# Recognition of an acetolactate synthase small subunit by a nanobody

Target, the acetolactate synthase small subunit from Candidatus Roizmanbacteria (possibly one domain of it): MGVGTESVFKNKFMKKIHTITVISENKPGVLYRIADLFLRRKINVEELHVGKTKNPNISLFTIKIEDHEDVIGKVVKQINKIIEVYEVKYE

Starting nanobody (VHH): QVQLQESGGGLVQAGGSLRLSCAASERIYNLKRMGWFRQAPGREREFLAQISIILGSTYYAESVKDRTTISRDNAKNTVYLEMNNLNADDTGIYFCAAGDFSRRRPSGEYDYWGQGTQVTVSS

Folding the sequences together gives this model.
């Protein structure tokens, strides 16, 4: 009983909401590849928005995740390796 | 096919500021990045600042980061460079550059260059 409570409390203090922003080619399969990264890491996506930019060949993803910053950093590096991705940042 | 035109150069007093503009011939949201470089006589071209157009991320050379700001105005198709506390070492030709999305991953690559604008810092 107390062990589970301490673990949840500890995780709450260490985790923050991060926003990951991705620009990519506007092509099928990019969303799947990004989502697969989160699934493999067992990360729940709290919010996701994707659409074309004013440049119709470019997609913009806005992804909100609650987790530790080091986990977010690793995910961002993986997203940046996707061939269709031009740029990733998080805050 | 993108044309870049720098403006705002000229003679500036030491300790003063420069404000340069770079107007693009097309909408800058069609570009991946824009940046500023400079070249003093007898020296190699030096990177100063870069902005990623869609995400707004900025990058600065360490030598100038404390006194330099790059910004964009998408409505005017223009990128700006502001640099404060100028000294004689800041004299040179300042170039605007842009990279498009035809290059997926190369950092530091620019496809289009302006003709440059002279900045001269006097005491």
């Amino acid at each position: 009983m107390g062990v589970g409570t301490e673990s949840v409390f500890k995780n709450k203090f260490m985790k923050k909401i991060h926003t990951i922003t991705v620009i990519s080619e506007n092509k099928p399969g990019v969303l799947y590849r990004i989502a697969d990264l989160f699934l493999r890491r067992k990360i729940n996506v709290e919010e996701l928005h994707v659409g074309k930019t004013k440049n119709p060949n470019i997609s913009l993803f806005t992804i909100k995740i609650e987790d530790h910053e080091d986990v977010i950093g690793k995910v961002v590096k993986q997203i940046n390796k996707i061939i269709e991705v031009y740029e990733v940042k998080y805050e | 096919q993108v044309q870049l035109q720098e403006s705002g150069g000229g003679l500036v007093q030491a300790g003063g500021s420069l404000r340069l503009s770079c107007a693009a011939s097309e909408r800058i949201y069609n570009l991946k990045r824009m940046g500023w470089f400079r070249q003093a006589p007898g020296r190699e071209r030096e990177f100063l600042a870069q902005i990623s157009i869609i995400l707004g991320s900025t990058y600065y050379a360490e030598s100038v980061k404390d006194r330099t700001t790059i910004s964009r105005d998408n409505a005017k198709n223009t990128v700006y460079l502001e640099m404060n506390n100028l000294n004689a070492d800041d004299t040179g030709i300042y170039f605007c550059a842009a990279g498009d999305f035809s290059r997926r991953r190369p950092s530091g690559e620019y496809d289009y260059w302006g003709q440059g604008t002279q900045v001269t810092v006097s005491s």

Residues are numbered sequentially along each chain, without an antibody numbering scheme. The site lay largely on the target's strands, where Ile23, Ile58 and Tyr86 offered nonpolar surface alongside the charged Glu25, Glu87 and Lys89. Target loops added Lys27, Ile83 and the stretch from Thr53 to Asn55. All of the nanobody's binding loops, CDR1, CDR2 and CDR3, reached this surface.

The structures and binding effects described here were computed and are not experimental findings. Each mutation was made in the binder and judged against the parent sequence, meaning the best design up to that point.

## 1. Tyr29→Gly

This mutation removed the side chain of Tyr29 in CDR1, which rested against target Lys54. Predicted binding went down, and the parent sequence was kept. The variant could not be placed reliably on the target. Glycine offers little packing surface and makes loops more flexible, and either property may have contributed.

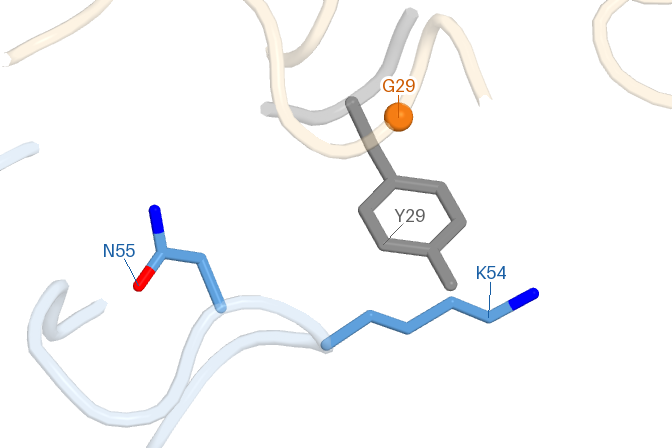
Tyr29→Gly near target Lys54 and Asn55, with the old side chain gray, the new residue orange and target residues blue. Throughout, dashed lines are the polar contacts of just the one model drawn; the text goes by what most predictions agree on, which may be fewer bonds.

## 2. Tyr29→Phe

Phenylalanine preserved the ring of the tyrosine beside target Lys54 while omitting its hydroxyl. The prediction made it a loser by a wide margin, and Tyr29 stayed. No dependable bound structure emerged. A ring alone was apparently insufficient, although the parent's contacts showed no role for the hydroxyl.

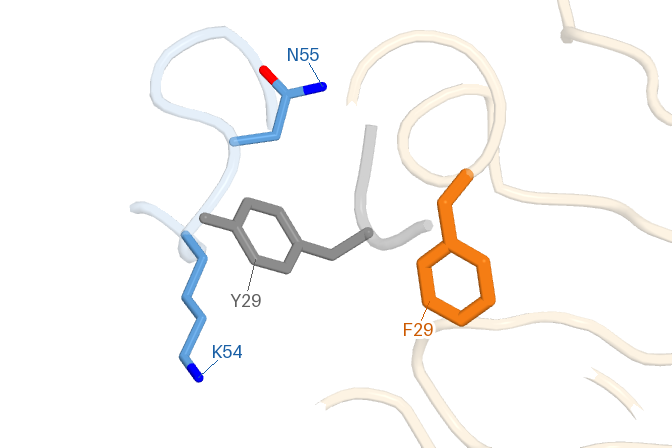
Tyr29→Phe, superimposed on the parent's pose, with target Lys54 and Asn55.

## 3. Tyr29→Arg

Here a long, positively charged side chain replaced the tyrosine that lay against target Lys54. The variant was expected to be far less able to bind and was set aside. Its position on the target was uncertain. Repulsion from the lysine may have compounded the loss of tyrosine's particular fit.

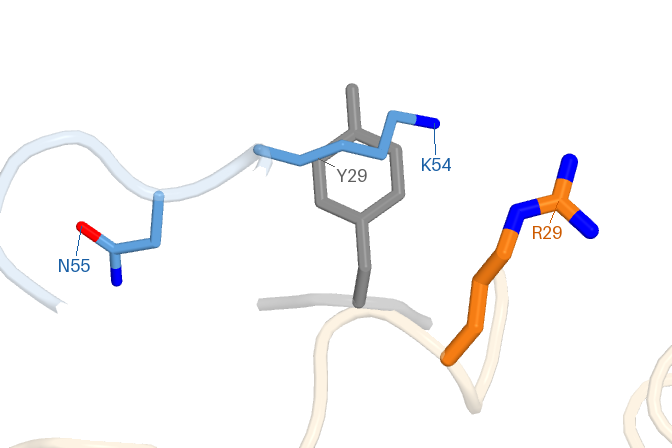
Tyr29→Arg beside target Lys54 and Asn55.

## 4. Ser57→Gln

Ser57 in CDR2, which only grazed target Glu87 and Lys89, became the longer glutamine. The predicted effect on binding was favorable, and Gln57 entered the parent sequence.

Gln57 formed hydrogen bonds to target Glu87 and the backbone of Val88, and lay along Lys89. Its neutral amide probably reached partners that serine was too short to engage. The gain came although binder Arg105 lost its hydrogen bond to the backbone of target Asn80.

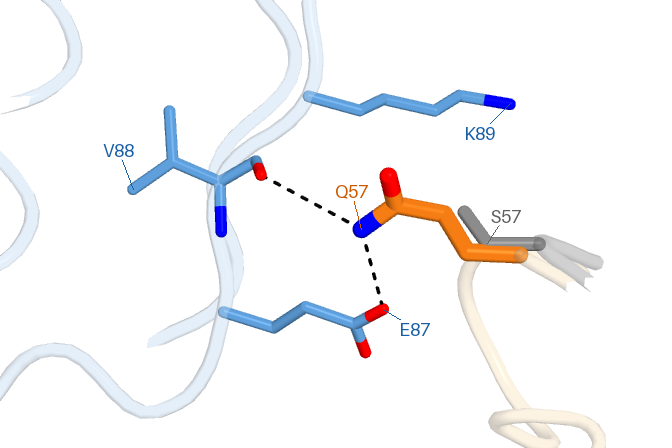
Ser57→Gln with target Glu87, Val88 and Lys89.

## 5. Leu55→Asp

Aspartate replaced Leu55 in CDR2, which nestled among target Thr21, Ile23, Glu87 and Lys89 and made a backbone hydrogen bond to Lys89. Modelled binding fell steeply, so leucine was retained. No trustworthy complex was obtained. A carboxylate would probably be costly to strip of water beside the nonpolar Ile23, and Glu87 could repel it.

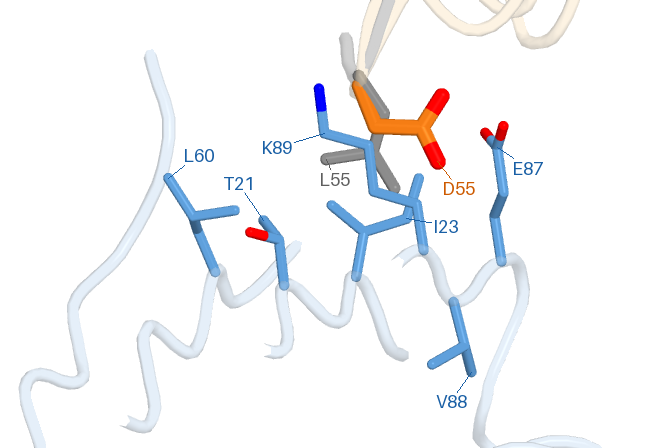
Leu55→Asp, superimposed on the parent's pose, with target Thr21, Ile23, Leu60, Glu87, Val88 and Lys89.

## 6. Gln57→Glu

This mutation put an acid in place of the amide that bonded to target Glu87 and the Val88 backbone and touched Lys89. It was a heavy loser in predicted binding, and Gln57 remained. The variant had no reliable binding geometry. Glutamate matches glutamine in size, so the likely causes were the missing hydrogen bond donor and a negative charge facing Glu87.

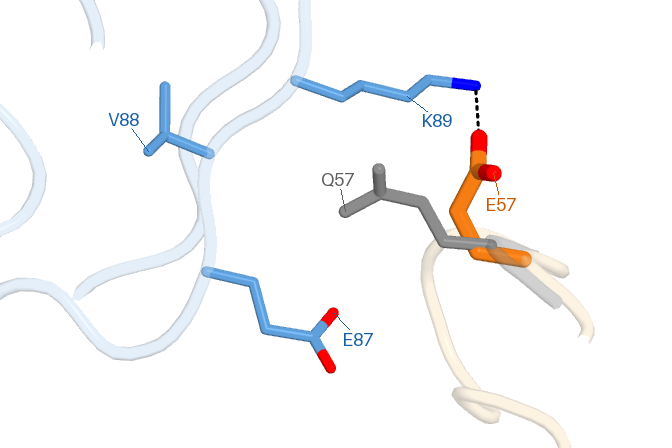
Gln57→Glu with target Glu87, Val88 and Lys89.

## 7. Tyr29→Lys

Tyr29, which in the current parent sequence touched both Lys54 and Asn55 of the target, was changed to lysine. The mutation was predicted to leave the nanobody much less able to bind and was dropped. Its contacts could not be established. As with arginine, a flexible cation was presumably a poor substitute for tyrosine next to a target lysine.

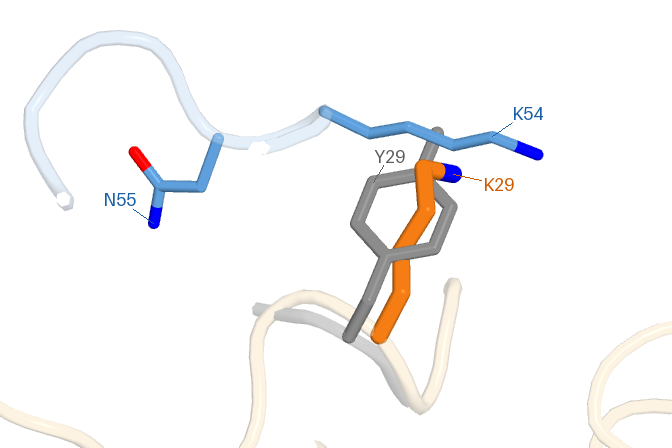
Tyr29→Lys beside target Lys54 and Asn55.

## 8. Lys32→His

Histidine replaced Lys32 in CDR1, which by now made only glancing contact with target Tyr86. The computed effect on binding was favorable, and His32 was carried forward.

The histidine packed against Tyr86 and formed a hydrogen bond to target Glu87. Its compact ring, with a flat face and polar nitrogens, plausibly suited adjacent aromatic and acidic partners better than lysine did. Elsewhere, binder Arg103 came close to the similarly charged target Lys27.

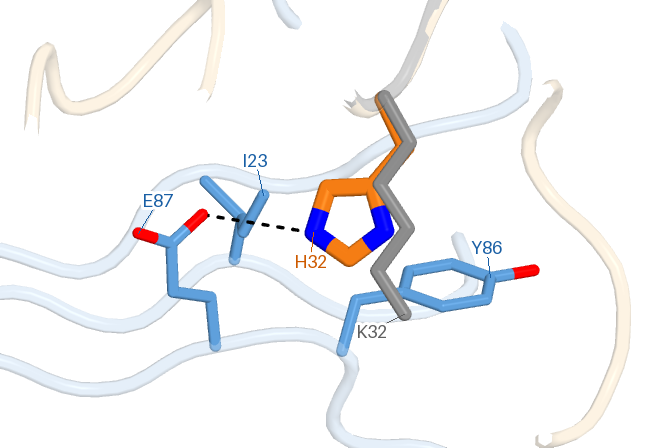
Lys32→His with target Ile23, Tyr86 and Glu87.

## 9. Asp100→Pro

Asp100 in CDR3, which had no persistent contact with the target, became proline. Predicted binding went up, and Pro100 joined the parent sequence. Proline made no lasting contact either, so direct interactions did not explain the gain. Its restricted backbone may have steadied the loop beside binder Phe101, or removing the charge may have helped.

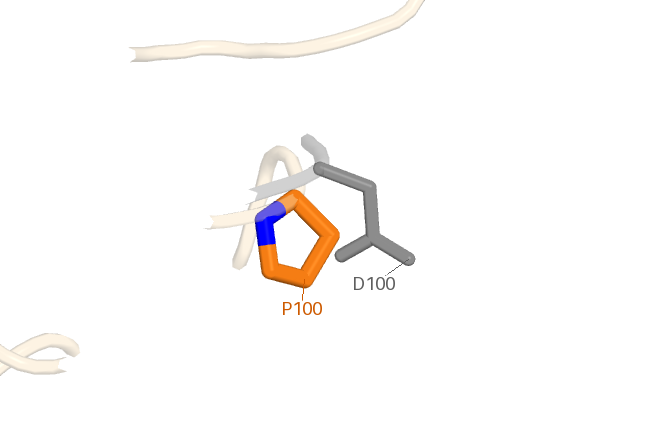
Asp100→Pro, with no target residue near enough to be drawn.

## 10. Ile54→Phe

An aromatic ring replaced Ile54 in CDR2, which sat against target Ile23, Thr53 and Ile58. The mutation was roughly neutral for predicted binding, and the parent sequence kept isoleucine.

Phe54 still touched Ile23 and Thr53 but lost Ile58. Meanwhile, binder Arg27 gained a hydrogen bond to the backbone of target Lys54, and binder Leu55 met target Val88. These changes may have offset one another.

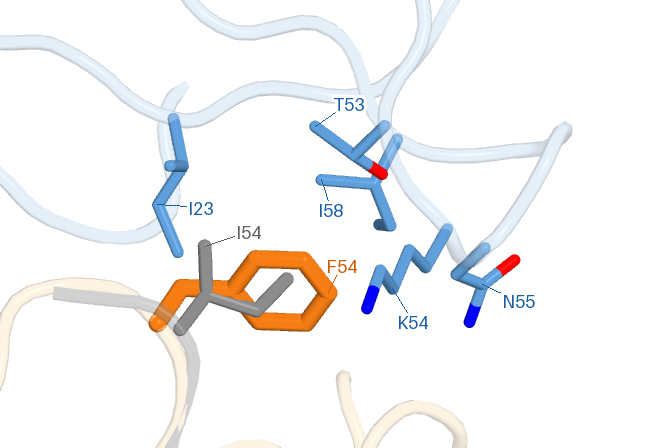
Ile54→Phe with target Ile23, Thr53, Lys54, Asn55 and Ile58.

## 11. Pro106→Phe

Pro106 in CDR3 had no regular partner on the target and was exchanged for phenylalanine. The variant was expected to bind less well and was not adopted. Phe106 found no partner either, leaving the decline unexplained by contacts. Proline may have supported the shape of the loop.

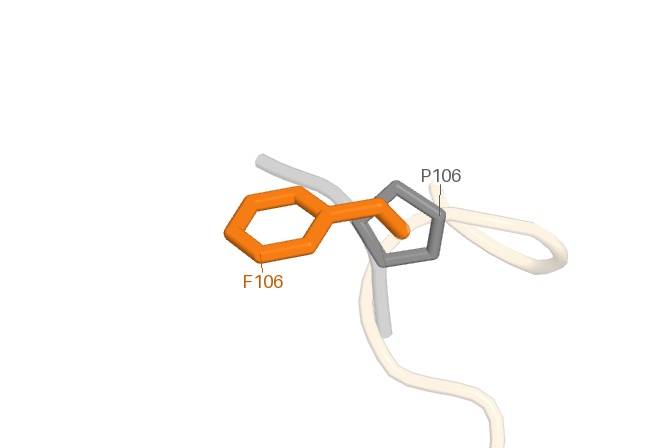
Pro106→Phe, with no target residue within drawing range.

## 12. Gly99→Arg

This mutation added a large, charged side chain at Gly99, a CDR3 position without sustained target contact. Its predicted effect on binding was essentially null, and glycine stayed. Arg99 likewise did not engage the target, which suggested that its bulk was accommodated away from the interface.

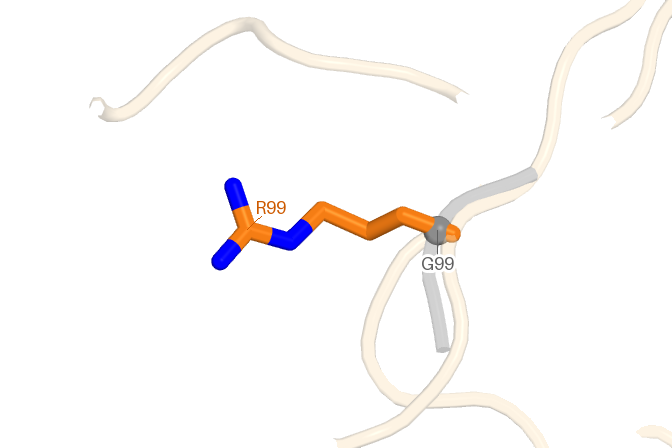
Gly99→Arg, with no target residue close enough to appear.

## 13. Arg103→Val

Valine replaced Arg103 in CDR3, which formed a salt bridge with target Glu25, leaned on Ile83 and lay near the positive Lys27. Computed binding went down, and arginine was retained. Val103 merely brushed target Glu25, Ile83 and Tyr86. The salt bridge and packing were apparently worth more than any relief from repulsion by Lys27.

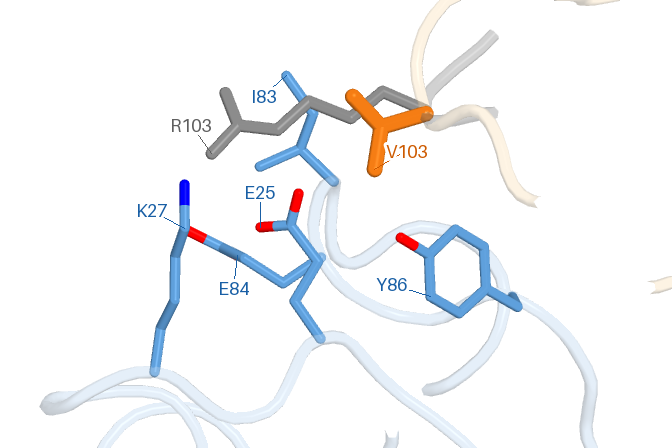
Arg103→Val with target Glu25, Lys27, Ile83, Glu84 and Tyr86.

## 14. Ser102→Phe

Ser102 in CDR3, in marginal contact with target Tyr86, became phenylalanine. The prediction marked this as a loser for binding, and serine remained. The new ring also only skimmed Tyr86. It may have disturbed the loop without adding useful packing, though the contacts gave no clear cause.

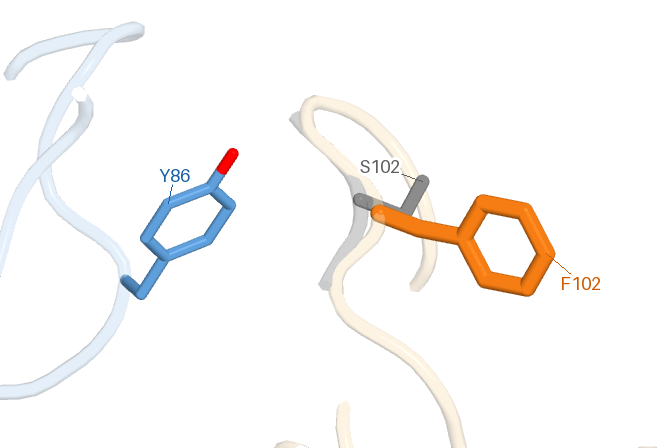
Ser102→Phe beside target Tyr86.

## 15. Leu55→Val

The shorter, β-branched valine replaced Leu55, which touched target Ile23, Glu87 and Lys89 and held a backbone hydrogen bond to Lys89. The variant was predicted to be far less able to bind and was discarded.

Val55 made only faint contact with target Thr21, Ile23, Leu60 and Glu87. Binder Ile54 also parted from target Ile23, and binder Gln57 lost its hydrogen bond to Glu87. Together with the aspartate result, this suggested that leucine's length and shape, as well as its nonpolar character, helped seat CDR2.

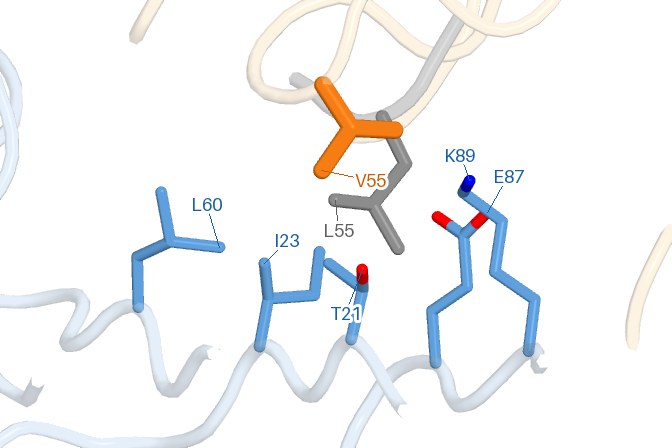
Leu55→Val with target Thr21, Ile23, Leu60, Glu87 and Lys89.

## 16. Arg103→Pro

Proline took the place of the arginine that paired with target Glu25 and rested on Ile83 near Lys27. The modelled effect on binding was unfavorable, leaving the parent sequence unchanged. Like valine, proline scarcely reached target Glu25, Ile83 and Tyr86. The shared outcome pointed to the loss of arginine's reach and charge as the likely cause.

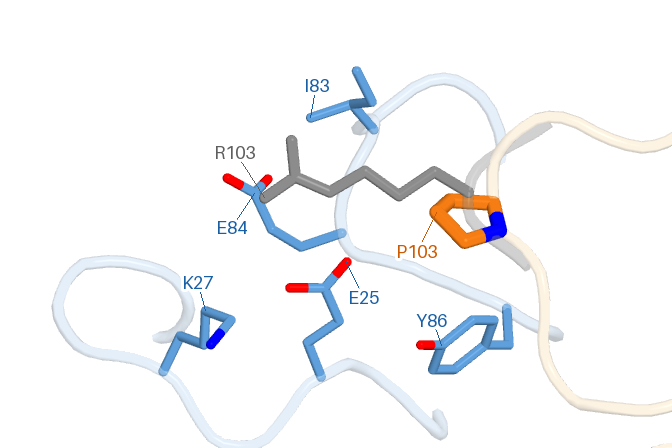
Arg103→Pro with target Glu25, Lys27, Ile83, Glu84 and Tyr86.

## 17. Phe101→Val

Phe101 in CDR3, whose ring lay against target Ile23, Ile58 and Tyr86, was changed to valine. Predicted binding dropped sharply, and phenylalanine was kept. No convincing bound arrangement was found. Valine was probably too small to span this nonpolar patch.

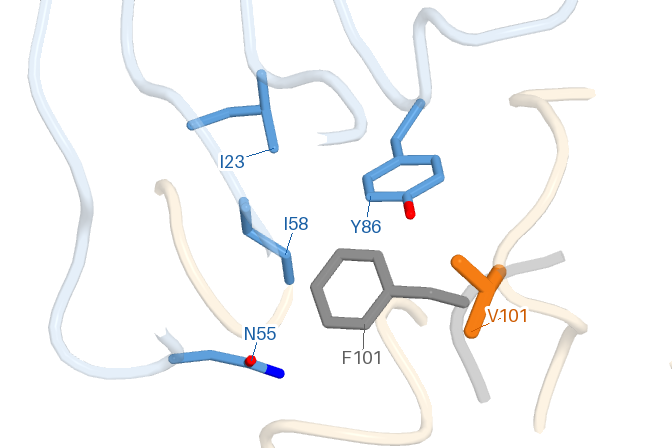
Phe101→Val with target Ile23, Asn55, Ile58 and Tyr86.

## The resulting design and the target's preferences

The best design combined Ser57→Gln, Lys32→His and Asp100→Pro. It was predicted to bind far better than the starting nanobody, and its interface was modelled with confidence.

Final sequence: QVQLQESGGGLVQAGGSLRLSCAASERIYNLHRMGWFRQAPGREREFLAQISIILGQTYYAESVKDRTTISRDNAKNTVYLEMNNLNADDTGIYFCAAGPFSRRRPSGEYDYWGQGTQVTVSS

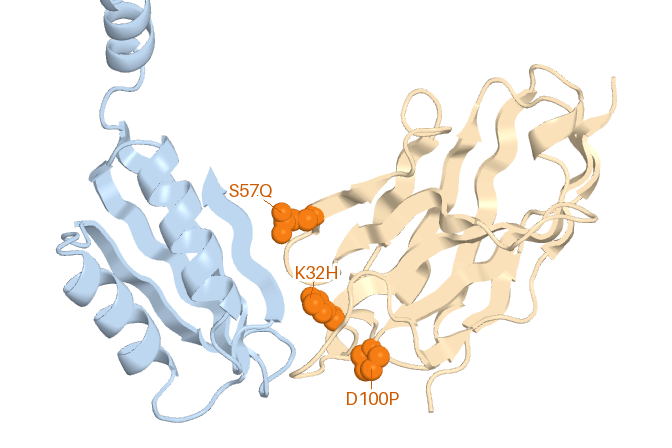
The whole final complex, with the target pale blue, the binder pale orange and the side chains that differ from the start as orange spheres.

The predictions favored covering the surface around target Ile23 with sizeable nonpolar side chains, supplied by binder Ile54, Leu55 and Phe101. Position 54 tolerated phenylalanine, but valine at 55 or 101 was very costly. Beside target Lys54 and Asn55, binder Tyr29 outperformed every replacement tried, even phenylalanine.

Around this core, the predictions favored polar groups able to reach the target's acids. Binder Gln57 and His32 joined Ser52, which was never varied, in hydrogen bonding to target Glu87, while binder Arg103 paired with target Glu25. Away from direct contact, proline was preferred to aspartate at binder position 100 and to phenylalanine at 106, perhaps through loop shape.

The binder changes to avoid, according to the predictions, were acids at 55 or 57, positive charge at 29, an aromatic ring at 102, and shorter side chains at 55, 101 or 103.